The target is a DUF4174 domain-containing protein from Psychroserpens.

Target sequence: MKLHNILLCSLITFLSFQMNAQDLLKHQWKDRVLLIATNNTNTPKFQNQLKTLQNQEKNLKYRKLIIYQITPSYYSQRVSEENKWTKRPELYQKMKTNDNTFEVILIGLDGGEKLRQNELLTTNKLFAIIDGMPMRRAETGNKN

Starting minibinder sequence: MIEKVLKVLRLLSSVLEKIIKNSKDFDEAKEKAQKAFNKIFKKVFGVDILDFEGLTEEEKKAKKILFPHFSMMFVTEWYKVKNS

Modelled complex:
Amino acid sequence: MKLHNILLCSLITFLSFQMNAQDLLKHQWKDRVLLIATNNTNTPKFQNQLKTLQNQEKNLKYRKLIIYQITPSYYSQRVSEENKWTKRPELYQKMKTNDNTFEVILIGLDGGEKLRQNELLTTNKLFAIIDGMPMRRAETGNKN
Amino acid sequence: MIEKVLKVLRLLSSVLEKIIKNSKDFDEAKEKAQKAFNKIFKKVFGVDILDFEGLTEEEKKAKKILFPHFSMMFVTEWYKVKNS
Repeated sequence: MKLHNILLCSLITFLSFQMNAQDLLKHQWKDRVLLIATNNTNTPKFQNQLKTLQNQEKNLKYRKLIIYQITPSYYSQRVSEENKWTKRPELYQKMKTNDNTFEVILIGLDGGEKLRQNELLTTNKLFAIIDGMPMRRAETGNKN
Repeated sequence: MIEKVLKVLRLLSSVLEKIIKNSKDFDEAKEKAQKAFNKIFKKVFGVDILDFEGLTEEEKKAKKILFPHFSMMFVTEWYKVKNS
């Protein structure tokens, strides 16, 4: 049963990739996560997205937001000029859902996806979405 | 897996009010609630939720399902206690 064995091996490989995505699981109830996904780091949209975030360190830290740059082979948790790229193809494979060259994905404290779009995400929209989250409002004491 | 997920949520529901009432602020309540969740998860699933390499795929899926529900339960109870 050659086909049966191929399907079994495929399932085992798929489960291995899911287990290797544990980097994001560590952020649940600790950090919010913004993933900036691209298959080409030299594109203007990707570079412009990085520029919009580079002057925002205090505002990002205040919201406990961690930034990930992810490509088909590597990721980095930095948005500065001195990125530190770590080889991890599984992260892009698991998180990217289409063939578009650019995608941003926002994950809340609960681990749930809150935004996914192929357009550049402005800091005004990013912060407005985060500041409206129930956990964020409770965290900052915004009680009505 | 669904039975265990529901059991965790039921047990968590039974302790959140007391945790929040016995906490001085949001940060303390959140810390205590997370510790309670970790203990309940270990009691029901038999593994430490913080040991990511030790979790099976089923347990990882359970964690992924549980945290959104836990988060909503916690925030709901926080405001209920805070407004009473």

All structures and effects on binding here are computed rather than measured, and rest on how a structure prediction model judges the interface.

## Candidate 1: E57L

The likely effect of E57L is that binding gets neither stronger nor weaker. E57, in the binder's third helix, has no consistent target contact, and leucine only grazes target Q22. Trading a charge for a hydrophobic group probably matters little this far out. The starting design remains the parent sequence, the best so far, against which each new candidate is compared.

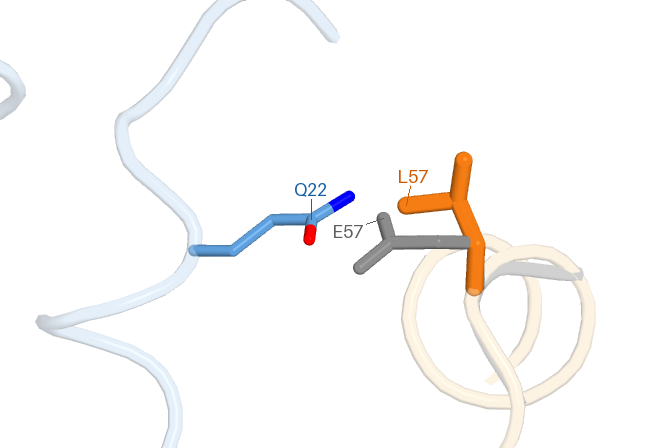
E57L beside target Q22, with the old side chain in gray, the new one in orange and target residues in blue. Only one of the repeated predictions is pictured each time, with dashes for its possible hydrogen bonds; some don't hold up in repeat predictions, and the text doesn't count them.

## Candidate 2: K63R

K63R is predicted to stabilize the complex with the target. The lysine, also in helix 3, only brushes target L25 and Q28, whereas arginine packs against L25 and hydrogen bonds to Q28. Its longer reach and flat, donor-rich guanidinium group plausibly explain the gain, which comes even though binder S71 loses its hydrogen bond to target W29. K63R joins the parent sequence.

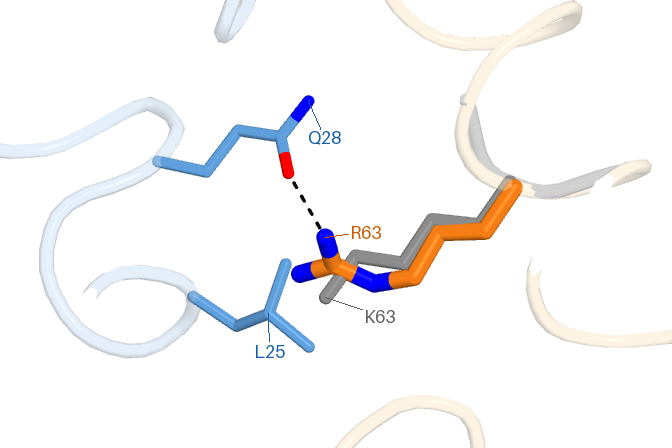
K63R with target L25 and Q28.

## Candidate 3: F52Y

F52Y has essentially no effect on predicted binding. F52 sits in the binder loop before helix 3, resting against target Q22 and L25. Tyrosine keeps the L25 contact, no longer packs against Q22 and finds no partner for its hydroxyl. Either ring seems adequate here, and the parent sequence is unchanged.

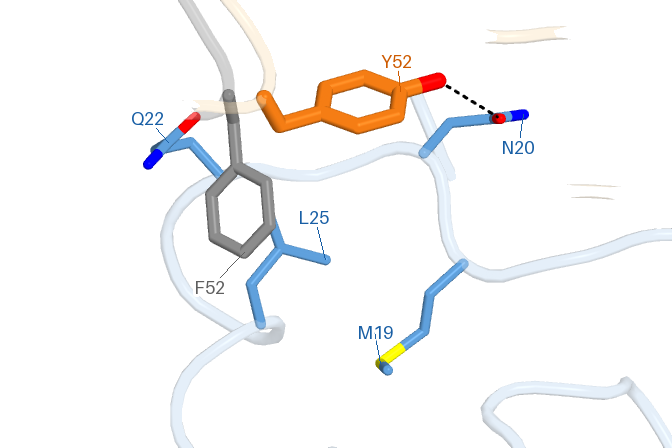
F52Y with target M19, N20, Q22 and L25.

## Candidate 4: H69Y

The H69Y substitution is about neutral with respect to predicted affinity. In helix 3, histidine lies against target F14, while tyrosine lies against target L7 and hydrogen bonds to the backbone of L7 and L8. The new contacts may simply offset the lost one, so extra hydrogen bonds need not mean a better design. H69 stays.

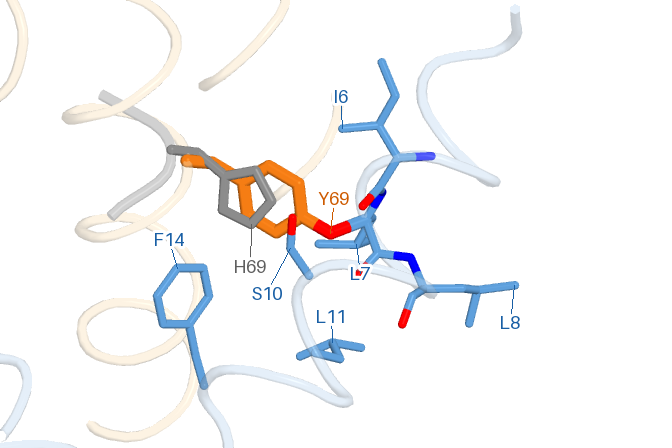
H69Y with target I6, L7, L8, S10, L11 and F14.

## Candidate 5: V75W

The likely effect of V75W is that binding gets much weaker. V75, in helix 3, fits against target P134 and M135, a nonpolar patch on a helix. With tryptophan the model cannot place the binder reliably, so there are no new contacts to interpret. The simplest inference is that an indole is too bulky for the space valine fills. V75 stays.

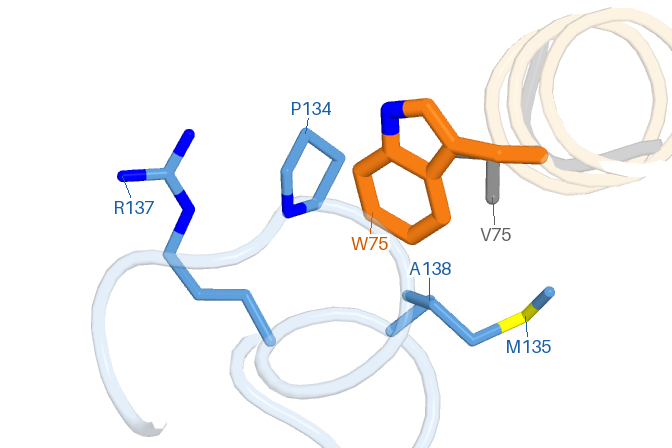
V75W, overlaid on the earlier design's pose, with target P134, M135, R137 and A138.

## Candidate 6: F52Y/F67N

Together, F52Y/F67N are predicted to stabilize the complex. F67, in helix 3, packs against target Q28 and W29. Asparagine keeps the W29 contact and hydrogen bonds to target Q18 and Q28, as suits a small amide among glutamines.

In the loop, Y52 now lies against target N20 and L25. Binder L50, Y52 and E53 make backbone hydrogen bonds with target Q22, and E53 gains a salt bridge to target K94. Binder K30 and F74, meanwhile, lose contact with W29.

F52Y alone changes little on this same parent sequence, which points to F67N, either by itself or in cooperation with the tyrosine. Both substitutions are carried forward.

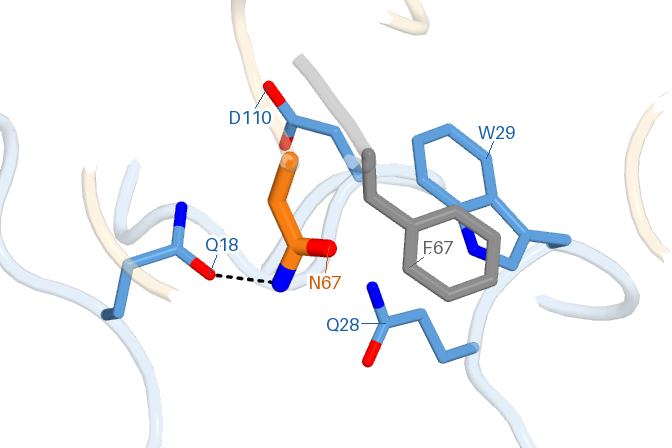
F67N with target Q18, Q28, W29 and D110.

## Candidate 7: L9I/R63E

L9I/R63E greatly weakens predicted binding. L9, in helix 1, makes only glancing contact with target I6, while R63 hydrogen bonds to target Q28 and the backbone of target M19. No dependable binding mode emerges for the candidate. Glutamate is shorter than arginine, oppositely charged and unable to donate those bonds, making it the likelier cause, although the isoleucine cannot be excluded. Neither substitution is kept.

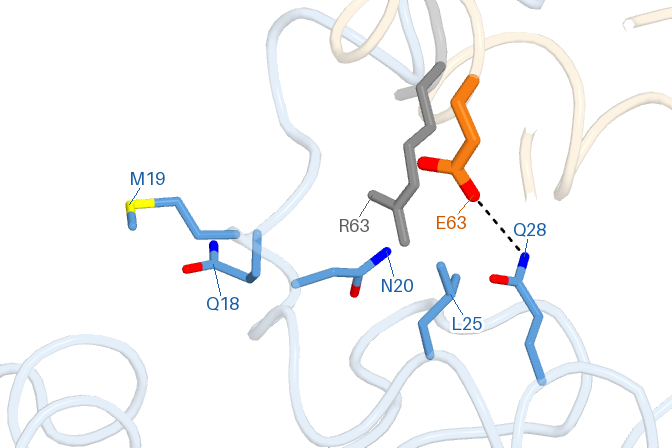
R63E with target Q18, M19, N20, L25 and Q28.

## Candidate 8: Y52W

The Y52W substitution reduces predicted affinity for the target. Tryptophan retains the tyrosine's packing against target N20 and L25 and its backbone hydrogen bond with Q22, and even adds packing against Q22. However, binder R63 loses its hydrogen bond to target Q28. The larger ring may disturb the neighboring polar contacts enough to outweigh its added surface. Y52 stays.

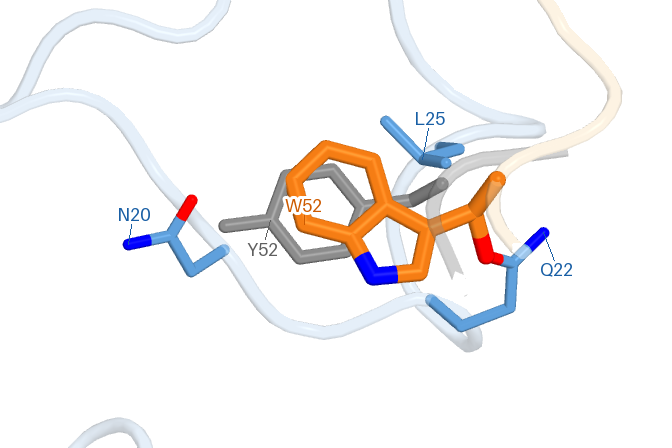
Y52W with target N20, Q22 and L25.

## Candidate 9: M72I

The likely effect of M72I is that binding stays about the same. The methionine, in helix 3, just reaches target M1, and the shorter isoleucine has no consistent partner. Nearby, binder H69 picks up a contact with target C9. These exchanges near the target's N-terminus appear to count for little, and the parent sequence keeps M72.

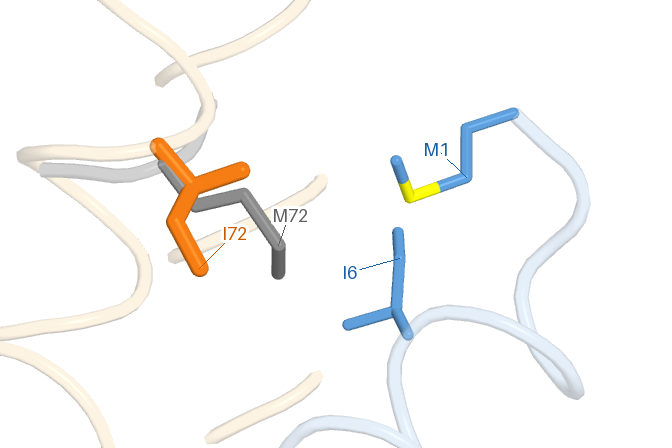
M72I with target M1 and I6.

## Candidate 10: E53S/V75E

E53S/V75E is predicted to strongly destabilize the complex. In the parent sequence, E53 engages target Q22 through packing and a backbone hydrogen bond, and forms a salt bridge with target K94, though it also lies near the like charge of target E90. V75 is nestled against target P134, M135 and A138.

The candidate's placement is too uncertain to read. Serine cannot make the salt bridge, and glutamate at 75 would press a charge onto a nonpolar surface. Either could be responsible, and both are dropped.

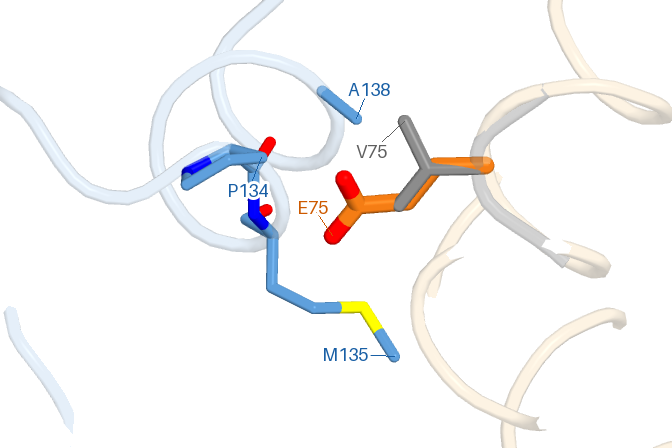
V75E, overlaid on the earlier design's pose, with target P134, M135 and A138.

## Candidate 11: R10K

R10K has no appreciable effect on predicted binding. Neither arginine nor lysine at this helix 1 position contacts the target consistently, and the charge is preserved, so there is little to gain or lose. R10 stays.

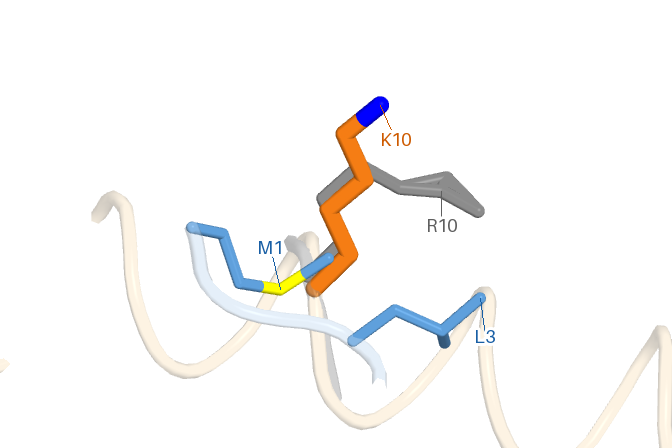
R10K with target M1 and L3.

## Candidate 12: E53L/R63E

The E53L/R63E pair sharply reduces predicted affinity, and the model finds no convincing arrangement of the complex. Leucine cannot replace E53's salt bridge to target K94, and glutamate cannot donate R63's hydrogen bonds to target M19 and Q28. Both candidates carrying R63E fare very poorly, which casts suspicion on it, but neither tests it alone. The parent sequence keeps E53 and R63.

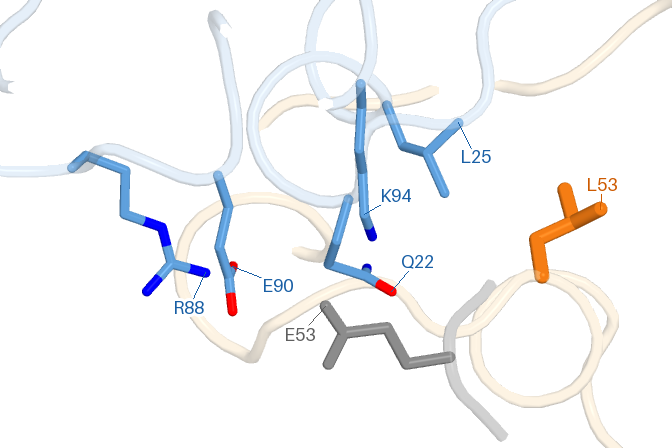
E53L, overlaid on the earlier design's pose, with target Q22, L25, R88, E90 and K94.

## Candidate 13: Y79M

The likely effect of Y79M is that binding gets neither stronger nor weaker. Near the end of helix 3, Y79 covers target A138 and hydrogen bonds to the backbone of target N142. Methionine preserves the A138 packing without that bond, suggesting that nonpolar cover is the more useful part of the job. Y79 stays.

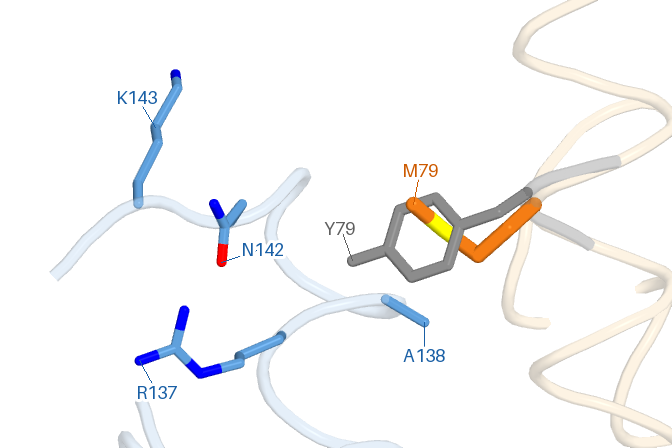
Y79M with target R137, A138, N142 and K143.

## Candidate 14: Q34V

Q34V is predicted to stabilize the complex by a large margin. Position 34, in helix 2, packs against target W29 both before and after, so a change of partners does not explain the result. One reasonable inference is that a compact, nonpolar valine suits the indole better than a flexible glutamine, whose amide is costly to bury without a hydrogen bond. Q34V joins the parent sequence.

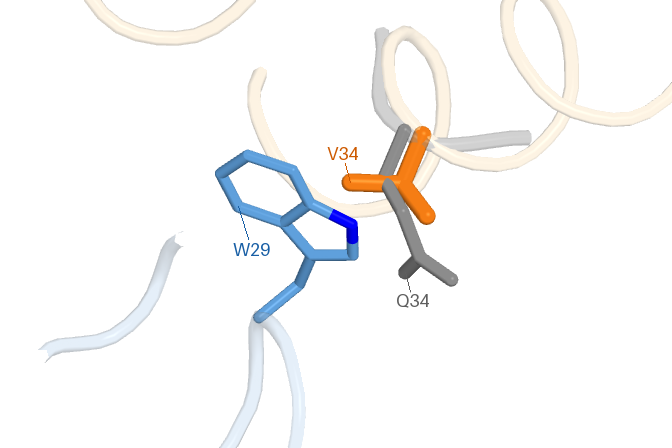
Q34V with target W29.

## Candidate 15: F26V

F26V weakens predicted binding. F26, in helix 2, spans target M135, A138 and E139. Valine still touches A138 and E139 but no longer reaches M135, and binder V75 also loses contact with A138. The smaller side chain probably leaves this patch underfilled, and new contacts from binder L6 and L9 to the target's N-terminal stretch do not compensate. F26 stays.

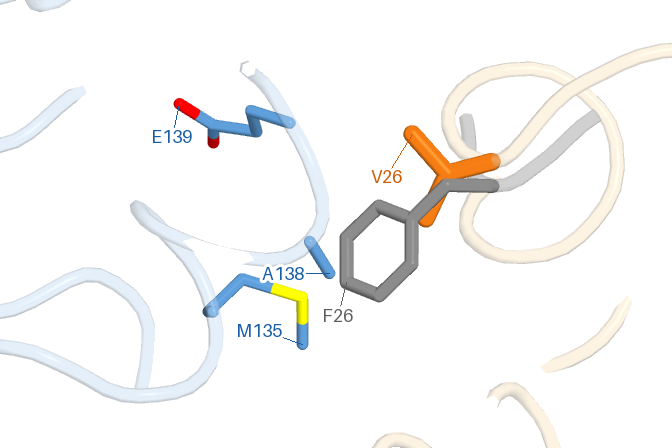
F26V with target M135, A138 and E139.

## Candidate 16: F37I/N67F

The F37I/N67F pair greatly reduces predicted affinity. F37, in helix 2, only skims target W29, and isoleucine has no steady contact. Phenylalanine at 67 packs against target Q28 and W29 but gives up the asparagine's hydrogen bonds to Q18 and Q28.

Binder K30 and F74 regain packing against W29, while K30 leaves target M135, L50 loses its backbone bond with target Q22, and Y52 leaves target N20. This undoes much of what appears in candidate 6 and supports a role for N67, though F37I may share the blame. Neither substitution is kept.

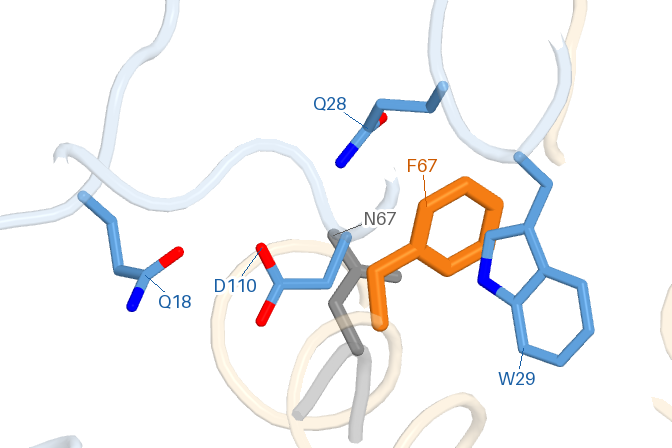
N67F with target Q18, Q28, W29 and D110.

## Candidate 17: R10L

The likely effect of R10L is that binding hardly changes. Like arginine and lysine, leucine finds no steady partner here, and a new contact between binder P68 and target T13 brings no evident benefit. Position 10 seems to lie outside the working interface, and R10 stays.

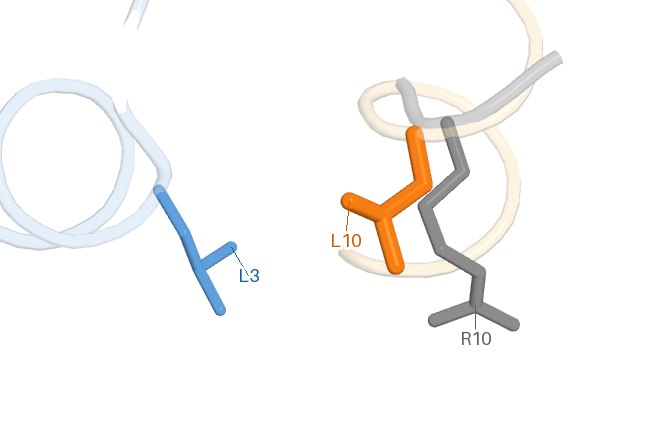
R10L with target L3.

## Candidate 18: D27Y/F70Y

D27Y/F70Y is predicted to destabilize the complex. D27, in helix 2, forms a salt bridge with target K64 while sitting near the like charge of target E139. Tyrosine packs against E139 but forfeits the bridge. At position 70 in helix 3, both rings lie against target W29.

Binder K30 moves away from the like charge of target K64, and binder P68 and H69 gain contacts with target T13 and C9, evidently without making up the loss. The missing salt bridge or a hydroxyl beside W29 could be the cause. Neither substitution is kept.

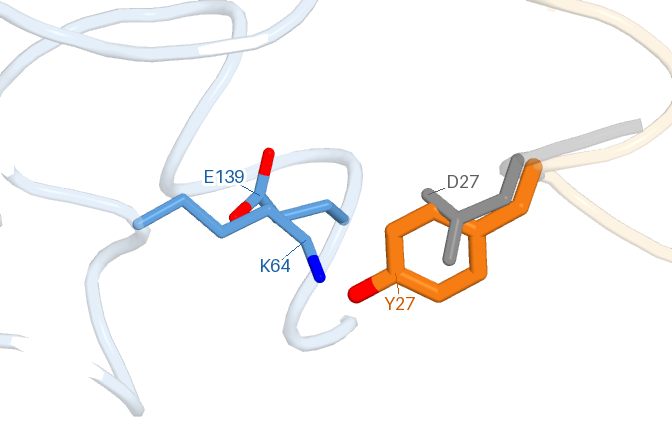
D27Y with target K64 and E139.

## What the predictions favor

The best design carries Q34V/F52Y/K63R/F67N. It is predicted to bind far better than the starting design, with a confidently modelled interface.

Final sequence: MIEKVLKVLRLLSSVLEKIIKNSKDFDEAKEKAVKAFNKIFKKVFGVDILDYEGLTEEEKKARKILNPHFSMMFVTEWYKVKNS

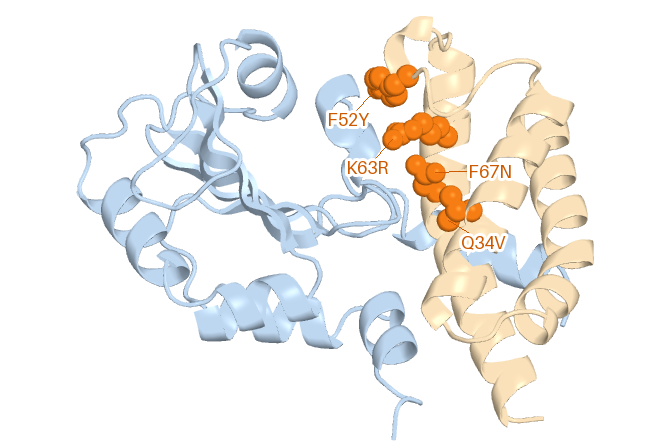
The final complex, with the target in pale blue, the binder in pale orange and side chains that differ from the start as orange spheres.

The predictions favor close nonpolar packing in two places. Target W29 is surrounded by binder V34, N67, F70 and S71, and valine in place of glutamine at 34 gives the only large gain. Target P134, M135 and A138 call for well-matched sizes: a large ring at binder position 26, a small hydrophobic residue at 75, and either tyrosine or methionine at 79.

Around target Q18, Q22 and Q28, the predictions favor hydrogen bonding, with arginine at binder position 63, asparagine at 67, and a tyrosine-sized ring at 52 in a loop whose backbone meets Q22. The salt bridges from binder D27 to target K64 and binder E53 to target K94 look worth preserving, although neither is tested alone.

Avoid tryptophan at 52 or 75 and shrinking F26 to valine. On the less certain evidence of paired substitutions, also avoid glutamate at 63 or 75 and a return to phenylalanine at 67. The substitutions tried at binder positions 10, 57, 69 and 72 offer little, so predicted affinity appears to depend mainly on the fit at the two nonpolar patches and the polar network beside them.